Minibinder design against a Sphingobacteriaceae LuxR-family regulator

The starting design is a 69-residue minibinder that lays its second and third helices against a two-component transcriptional regulator of the LuxR family, from Sphingobacteriaceae. All structures and binding outcomes here come from computation, not measurement.

Target: MLTKPIQIALVDDHRLFRSGIAALIDSFGGYNILFEAAHGQELIRSIDSGMVPDIILLDINMPVMDGISTAQWLRKYHPSIRIIILSMFEDAEKVLLMVRAGVKGYLLKDAEPDEFERALIKVSEGDLFYPDFVTRHLLNNFNIDKEAQVQLNPREIEFLRLTSTELTYKEIADTMNISVRTVDSFRDHLFEKLQIKSRVGLVLYSIKNKLIDL

Starting design: MLTEREKAVLFMTEQGGEFEDPEEAVLRYLAEARRRRKAAEESGDKTEEELAKEMVLAGFRAVQELAAQ

Here is the predicted structure of the unmutated complex.
Amino acid sequence: MLTKPIQIALVDDHRLFRSGIAALIDSFGGYNILFEAAHGQELIRSIDSGMVPDIILLDINMPVMDGISTAQWLRKYHPSIRIIILSMFEDAEKVLLMVRAGVKGYLLKDAEPDEFERALIKVSEGDLFYPDFVTRHLLNNFNIDKEAQVQLNPREIEFLRLTSTELTYKEIADTMNISVRTVDSFRDHLFEKLQIKSRVGLVLYSIKNKLIDL
Amino acid sequence: MLTEREKAVLFMTEQGGEFEDPEEAVLRYLAEARRRRKAAEESGDKTEEELAKEMVLAGFRAVQELAAQ
């Protein structure tokens, strides 16, 4: 039974947007705005002072320290903090950089209010929230040459679905009731079979081939 | 038909304010909506809480409209 509100930090140099998002989050219930920051330097100072949120909503185009640099710093020093990116526009290069930095969600600032709520729910549950434009840019940027006619058995499908979660490979092994060595073999086999070199590539394959439930 | 920005400005004008800056009007509108929602939640007034949530949504859409300019 969870009764504590999810702790949120908002990082955006645009006061109007920051205020609107704060008001929206307050209206959802179950969230607390732990602090707000206008730029990455303020965010870092707040975290260093002991104010550690569960989720950061982060604007990627901040003037003093850009959102990309801030996300990379968080990944390096506070990897347990989940990040949702806010962006005014689609930007294929920034999408790739942010996914590589391990962000858990991505929203356009013109998204509908219920999309903001869905993103918060998904990310607080440990899932990813990537809208269609994000997956489209990622798929275009990965060279998945042999997507087509590969047949996957039920165990391979189960493994692929689990790689799309926050579970480590050890946790996947526990879920599937197999050894970690066997999971490593599944992973390596699928890397070769699908001509994919990373876990992110496996997730993209699963999205493209509709192995992940909608 | 009034845009969400125009609704926010009208609301703040009716509260005795005169605002020439649409962004400040929307910021004040959002602050008032948050105050009303919090007060309604504390008093258990579900009708007022829902009205205040609608104000928040209108204010947020006004934020989005201003940013699109």

Binder Phe60 sits in a hydrophobic patch formed by target Gly20, Ile21, Leu24, Pro113 and Phe116, while several binder side chains surround target Leu16. Binder Glu24, Arg34 and Arg61 form salt bridges with target Arg15, Asp26 and Glu112, respectively.

Trial 1. Val56Ile and Phe60Trp change helix 3, where the valine touches target Ala23 and Ser27 and the phenylalanine fills the hydrophobic patch. The binder ends up binding better in the prediction, and both substitutions are carried forward. Ile56 also reaches target Leu24 and Trp60 keeps the old ring's partners, although binder Arg61 loses its salt bridge. Extra buried hydrophobic surface may explain the gain, but neither substitution is isolated.

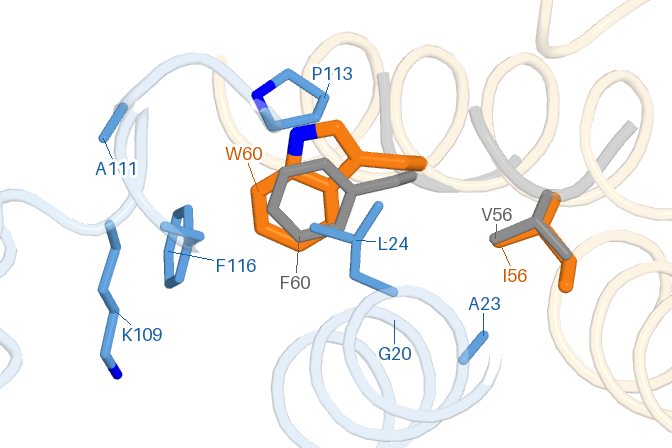
Phe60Trp and Val56Ile near target Gly20, Leu24 and Phe116, with old side chains gray, new ones orange and target residues blue. The close-ups each come from a single predicted structure, whose polar contacts are dashed; the text counts only contacts that most of the models share.

Trial 2. Glu23Leu replaces a helix 2 glutamate that rests against target Leu16. Owing to this substitution, the modelled complex weakens greatly. No reliable pose emerges, suggesting that a hydrophobic side chain is not enough here, even beside a leucine.

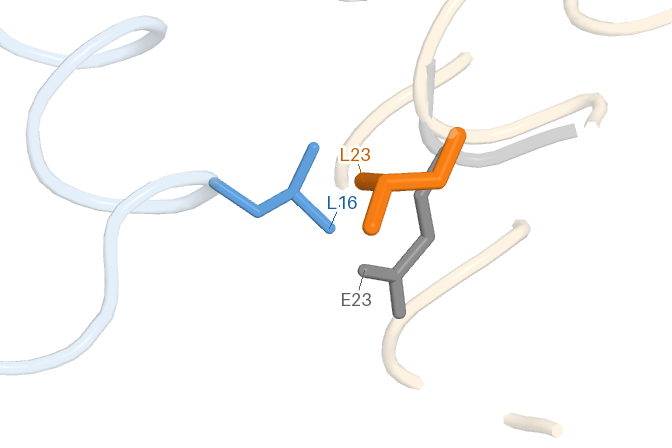
Glu23Leu beside target Leu16.

Trial 3. Glu23Asp shortens the same Leu16-facing side chain while keeping its charge. The predicted affinity trails far behind that of the best design so far. Asp23 only grazes target Leu16, so glutamate's reach may matter as well as its polarity.

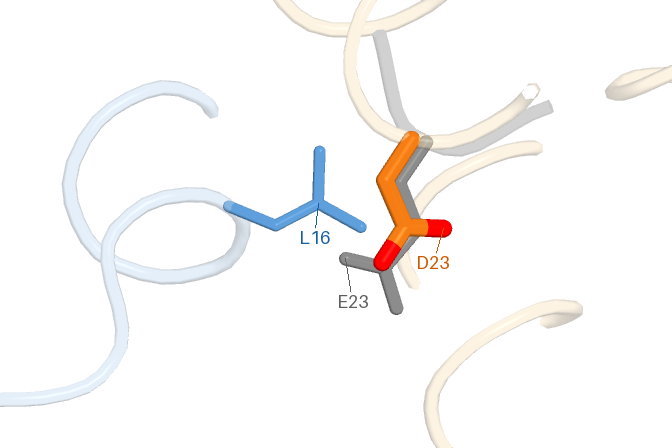
Glu23Asp beside target Leu16.

Trial 4. Leu57Val, Trp60Phe and Val63Ser alter helix 3 residues that began against target Pro113, the hydrophobic patch, and Leu16 and Phe17, respectively. When they are introduced, predicted binding improves, and all three are kept. Phe60 adds target Phe17 to the ring's contacts, Ser63 retains Leu16, and Val57 only brushes Leu24 and Pro113. Binder Arg61 regains its salt bridge, and Gln64 its hydrogen bond to the target Ala111 backbone. The smaller side chains may together let the helix seat better.

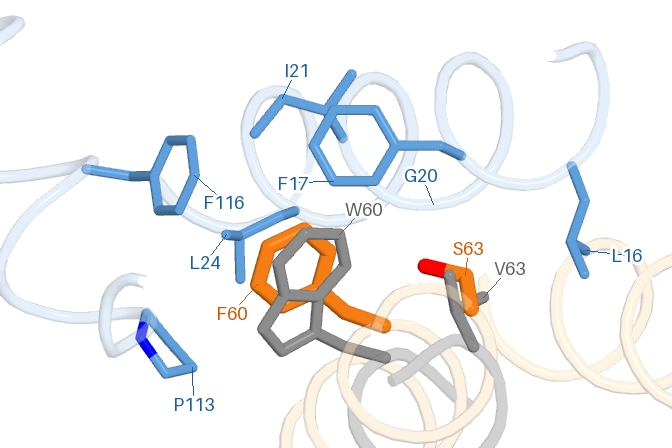
Trp60Phe and Val63Ser near target Leu16, Phe17, Leu24 and Phe116.

Trial 5. Arg34Glu reverses the charge of a helix 2 residue that lies across target Ala22 and Ala23 and pairs with Asp26. Predicted binding goes down sharply. Glu34 puts a negative charge near target Asp26, probably trading attraction for repulsion.

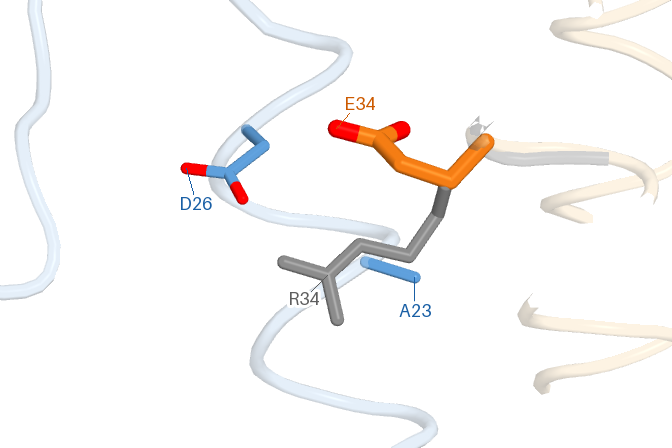
Arg34Glu near target Ala23 and Asp26, with the old binder laid onto the new pose.

Trial 6. Pro22Ala, Glu23Asp and Ala67Leu come together. The proline has no stable target contact, the glutamate meets target Leu16, and the alanine, late in helix 3, skims target Phe17 and Met88. Put simply, the binder is predicted to stick far less tightly. Leu67 lies against target Phe17, Met88 and Lys109, and Asp23 still meets Leu16, while binder Lys53 leaves target Ser27. These contacts explain little, but Glu23Asp is a suspect given its effect alone.

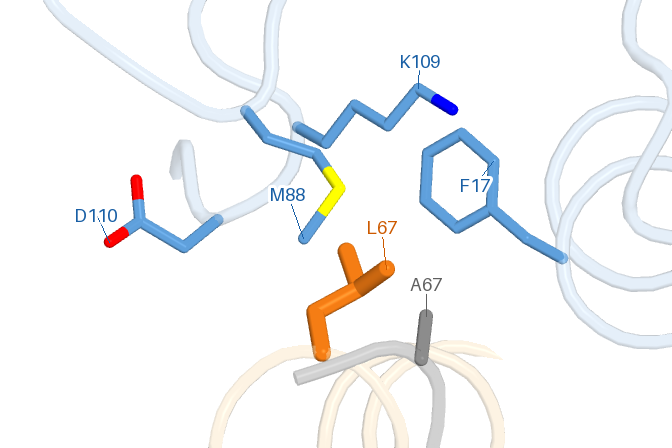
Ala67Leu near target Phe17, Met88 and Lys109.

Trial 7. Lys53Leu, Gln64Ile and Leu66Ile change helix 3. The lysine touches target Ser27, the glutamine hydrogen-bonds to the backbone of target Lys109 and Ala111, and the leucine touches target Leu16. The binder ends up with much worse predicted binding, and its placement is uncertain. Isoleucine cannot make glutamine's side-chain hydrogen bonds, which is one plausible cause.

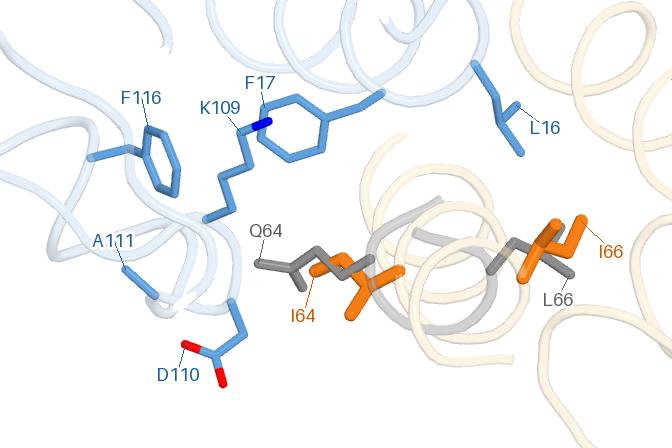
Gln64Ile and Leu66Ile near target Leu16, Lys109 and Ala111.

Trial 8. Glu24Asp changes a residue that by now has no lasting target contact, while Lys53Glu and Ile56His change residues against target Ser27 and, for the isoleucine, Ala23. The modelled complex weakens severely, with no dependable pose. Histidine may fit the isoleucine's site poorly, or the new negative charge may be unwelcome on a target helix carrying Asp26.

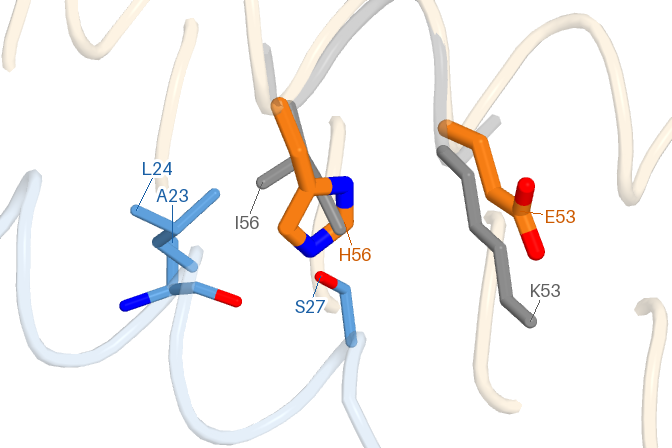
Ile56His and Lys53Glu near target Ala23, Leu24 and Ser27, with the variant overlaid on the earlier pose.

Trial 9. Leu30Lys, Ile56Met and Val57Thr replace a helix 2 leucine lying on target Ser19 and Gly20, the isoleucine on target Ala23 and Ser27, and a valine with only slight contacts. Expected affinity falls far short of the best design so far. No pose is trustworthy, though burying a lysine's charge against the target helix could be costly.

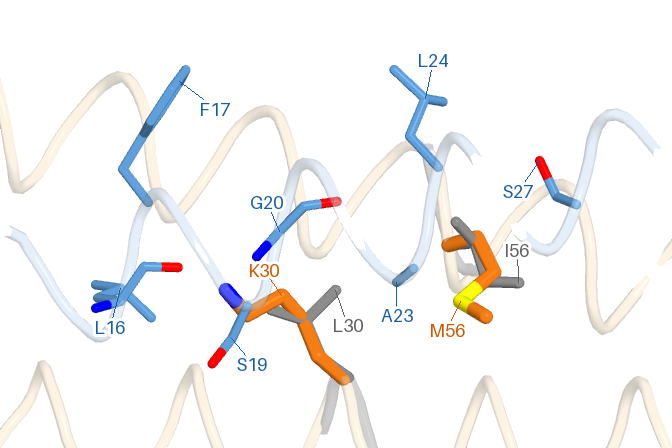
Leu30Lys and Ile56Met near target Ser19, Gly20 and Ala23, with the variant overlaid on the earlier pose.

Trial 10. Asp21Gly changes a loop residue without regular target contact, Arg61Ser replaces the partner of target Glu112 and Pro113, and Ser63Ile enlarges a neighbor of target Leu16. Predicted binding declines steeply, and the binder has no clear position. Losing the salt bridge, crowding position 63 or loosening the loop could each contribute.

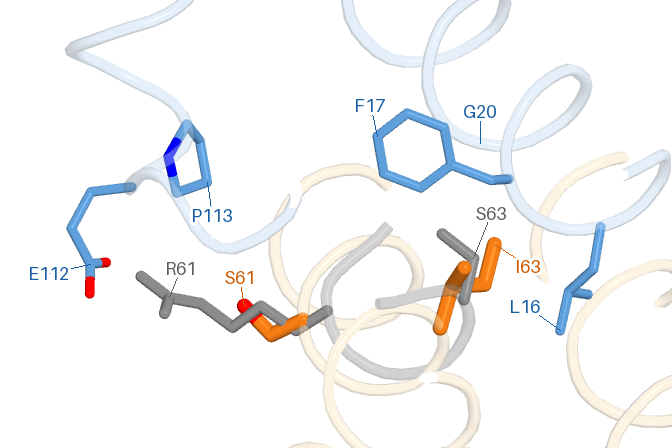
Ser63Ile and Arg61Ser near target Leu16, Glu112 and Pro113.

Trial 11. Arg34Tyr and Lys53Gln replace the positive residues facing target Asp26 and Ser27, respectively. Computed binding goes down by a wide margin. The model settles on no firm pose. Tyrosine cannot form the salt bridge, a likely factor, although the glutamine's share is unknown.

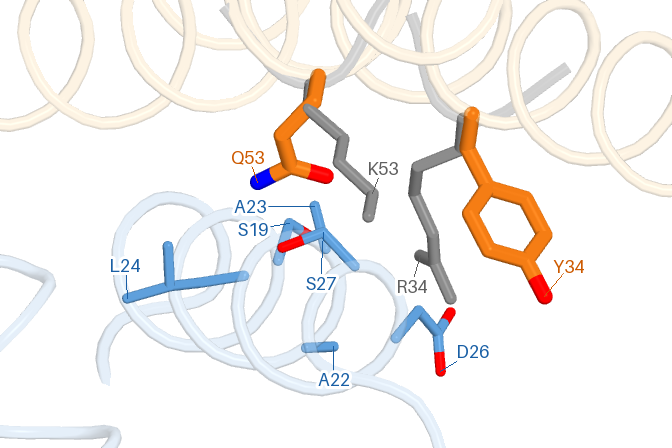
Arg34Tyr and Lys53Gln near target Asp26 and Ser27, with the variant overlaid on the earlier pose.

Trial 12. Arg34Trp alone puts a large ring in place of the arginine over target Ala22, Ala23 and Asp26. The binder is expected to stick much less tightly, and no convincing pose appears. Bulk apparently cannot stand in for a flexible, positively charged side chain.

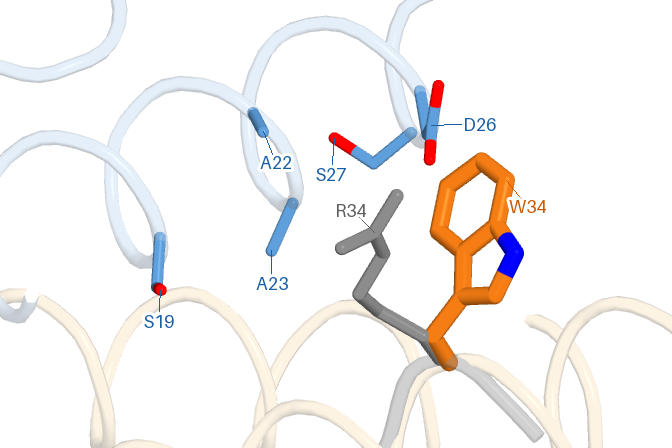
Arg34Trp near target Ala22, Ala23 and Asp26, with the variant overlaid on the earlier pose.

Trial 13. Glu23Phe, Arg34Ile and Arg37Asn change helix 2 residues that meet target Leu16, Asp26 and Ser27, respectively. The binder ends up binding far worse in the model, without a credible pose. Positions 23 and 34 have each proved sensitive alone, so little can be inferred about position 37.

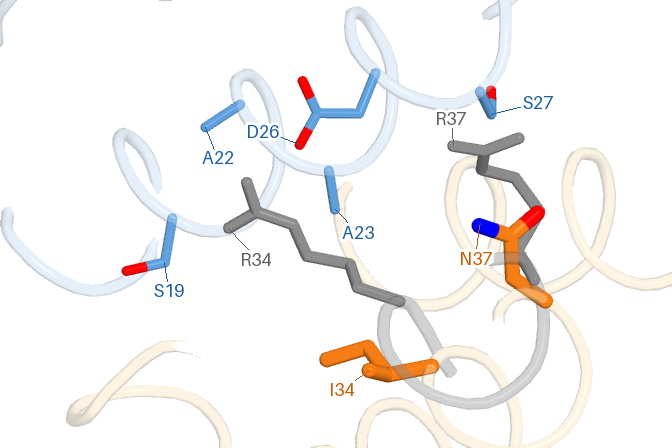
Arg34Ile and Arg37Asn near target Ala23, Asp26 and Ser27, with the variant overlaid on the earlier pose.

Trial 14. Arg34Tyr, at the salt bridge to target Asp26, is paired with Val57Ala, which trims a marginal contact with target Leu24 and Pro113. The predicted complex weakens greatly and its arrangement is unresolved. As with the other Arg34 variants, the lost charge pair is the likeliest reason.

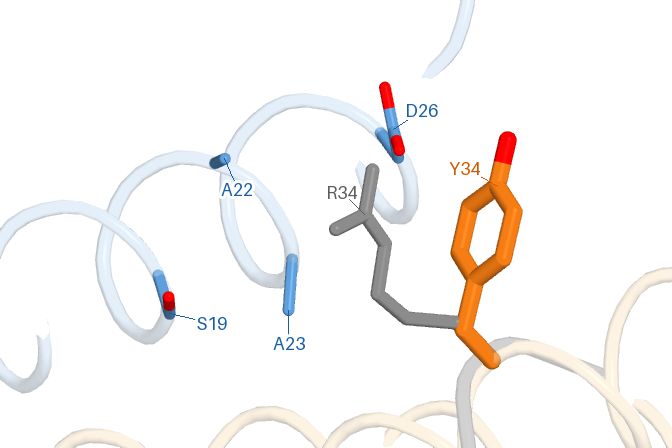
Arg34Tyr near target Ala22, Ala23 and Asp26, with the variant overlaid on the earlier pose.

Trial 15. Lys53Thr and Phe60Ile replace the lysine on target Ser27 and the ring in the hydrophobic patch. Predicted affinity lags far behind the best design so far, with no reliable pose. Isoleucine may be too small for a site that accepts phenylalanine and tryptophan, though the threonine could also contribute.

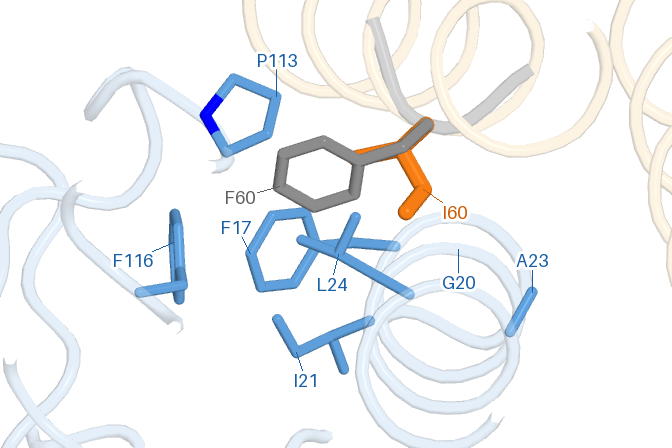
Phe60Ile near target Ile21, Leu24 and Phe116, with the variant overlaid on the earlier pose.

Trial 16. Met1Ser and Ser43Arg change residues without steady target contacts, and Ala67Leu enlarges the alanine that skims target Phe17 and Met88. Predicted binding improves, and all three are retained. Only Leu67 engages the target, nestling against His14, Phe17, Met88 and Lys109. That packing plausibly helps, though it is not tested alone, and it suggests that the loss in trial 6 involves the other substitutions there.

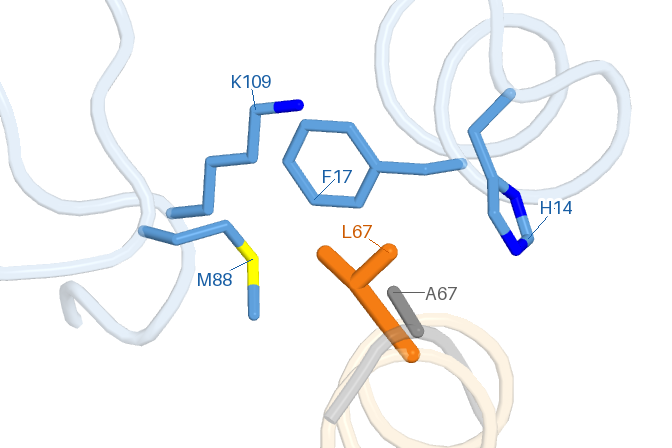
Ala67Leu near target His14, Phe17, Met88 and Lys109.

Trial 17. Arg5Ala changes a helix 1 residue that makes no consistent contact with the target. Predicted binding goes up, and the substitution is kept. Ala5 makes no steady contact either, so the interface does not explain the gain.

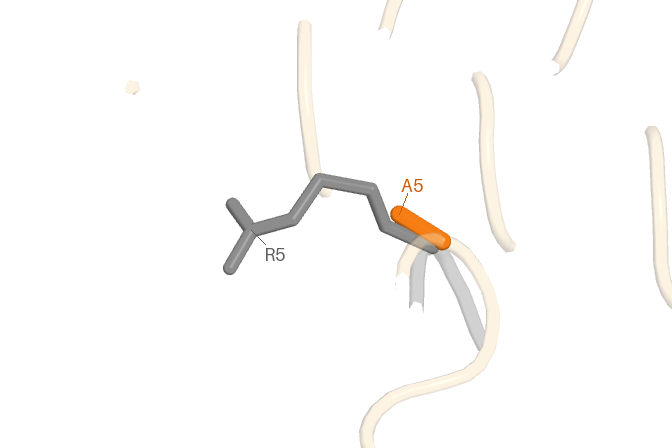
Arg5Ala, with no target residue close enough to be drawn.

The best design overall comes from trial 17 and carries Met1Ser, Arg5Ala, Ser43Arg, Val56Ile, Leu57Val, Val63Ser and Ala67Leu. It has a confidently modelled interface and is predicted to bind far better than the starting design.

Final design: SLTEAEKAVLFMTEQGGEFEDPEEAVLRYLAEARRRRKAAEERGDKTEEELAKEMIVAGFRASQELLAQ

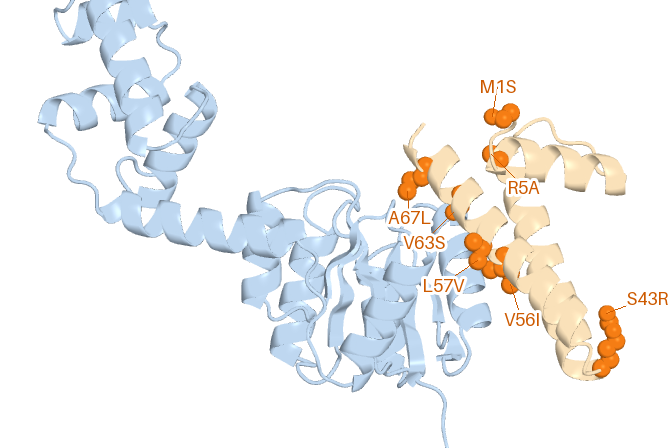
The final complex, with the target pale blue, the binder pale orange and side chains that differ from the start as orange spheres.

The predictions favor a hydrophobic center with specific polar contacts around it. On binder helix 3, that means an aromatic ring at position 60 for the patch around target Leu24 and Phe116, isoleucine at 56, and leucine at 67 against target Phe17 and Met88. Smaller residues suit 57 and 63, while Arg61 pairs with target Glu112 and Gln64 hydrogen-bonds to the target backbone. These preferences rest on combined substitutions.

The clearest evidence concerns binder helix 2, where the predictions favor arginine at 34 opposite target Asp26 and glutamate at 23 against target Leu16. Binder Val26, Leu27 and Leu66 add hydrophobic cover for Leu16, and Leu30 lies over target Gly20. The changes to avoid are an acidic or uncharged replacement at 34 and a shorter or hydrophobic one at 23. More tentatively, the predictions disfavor a charge at 30, a non-aromatic residue at 60, and loss of the polar contacts at 61 and 64.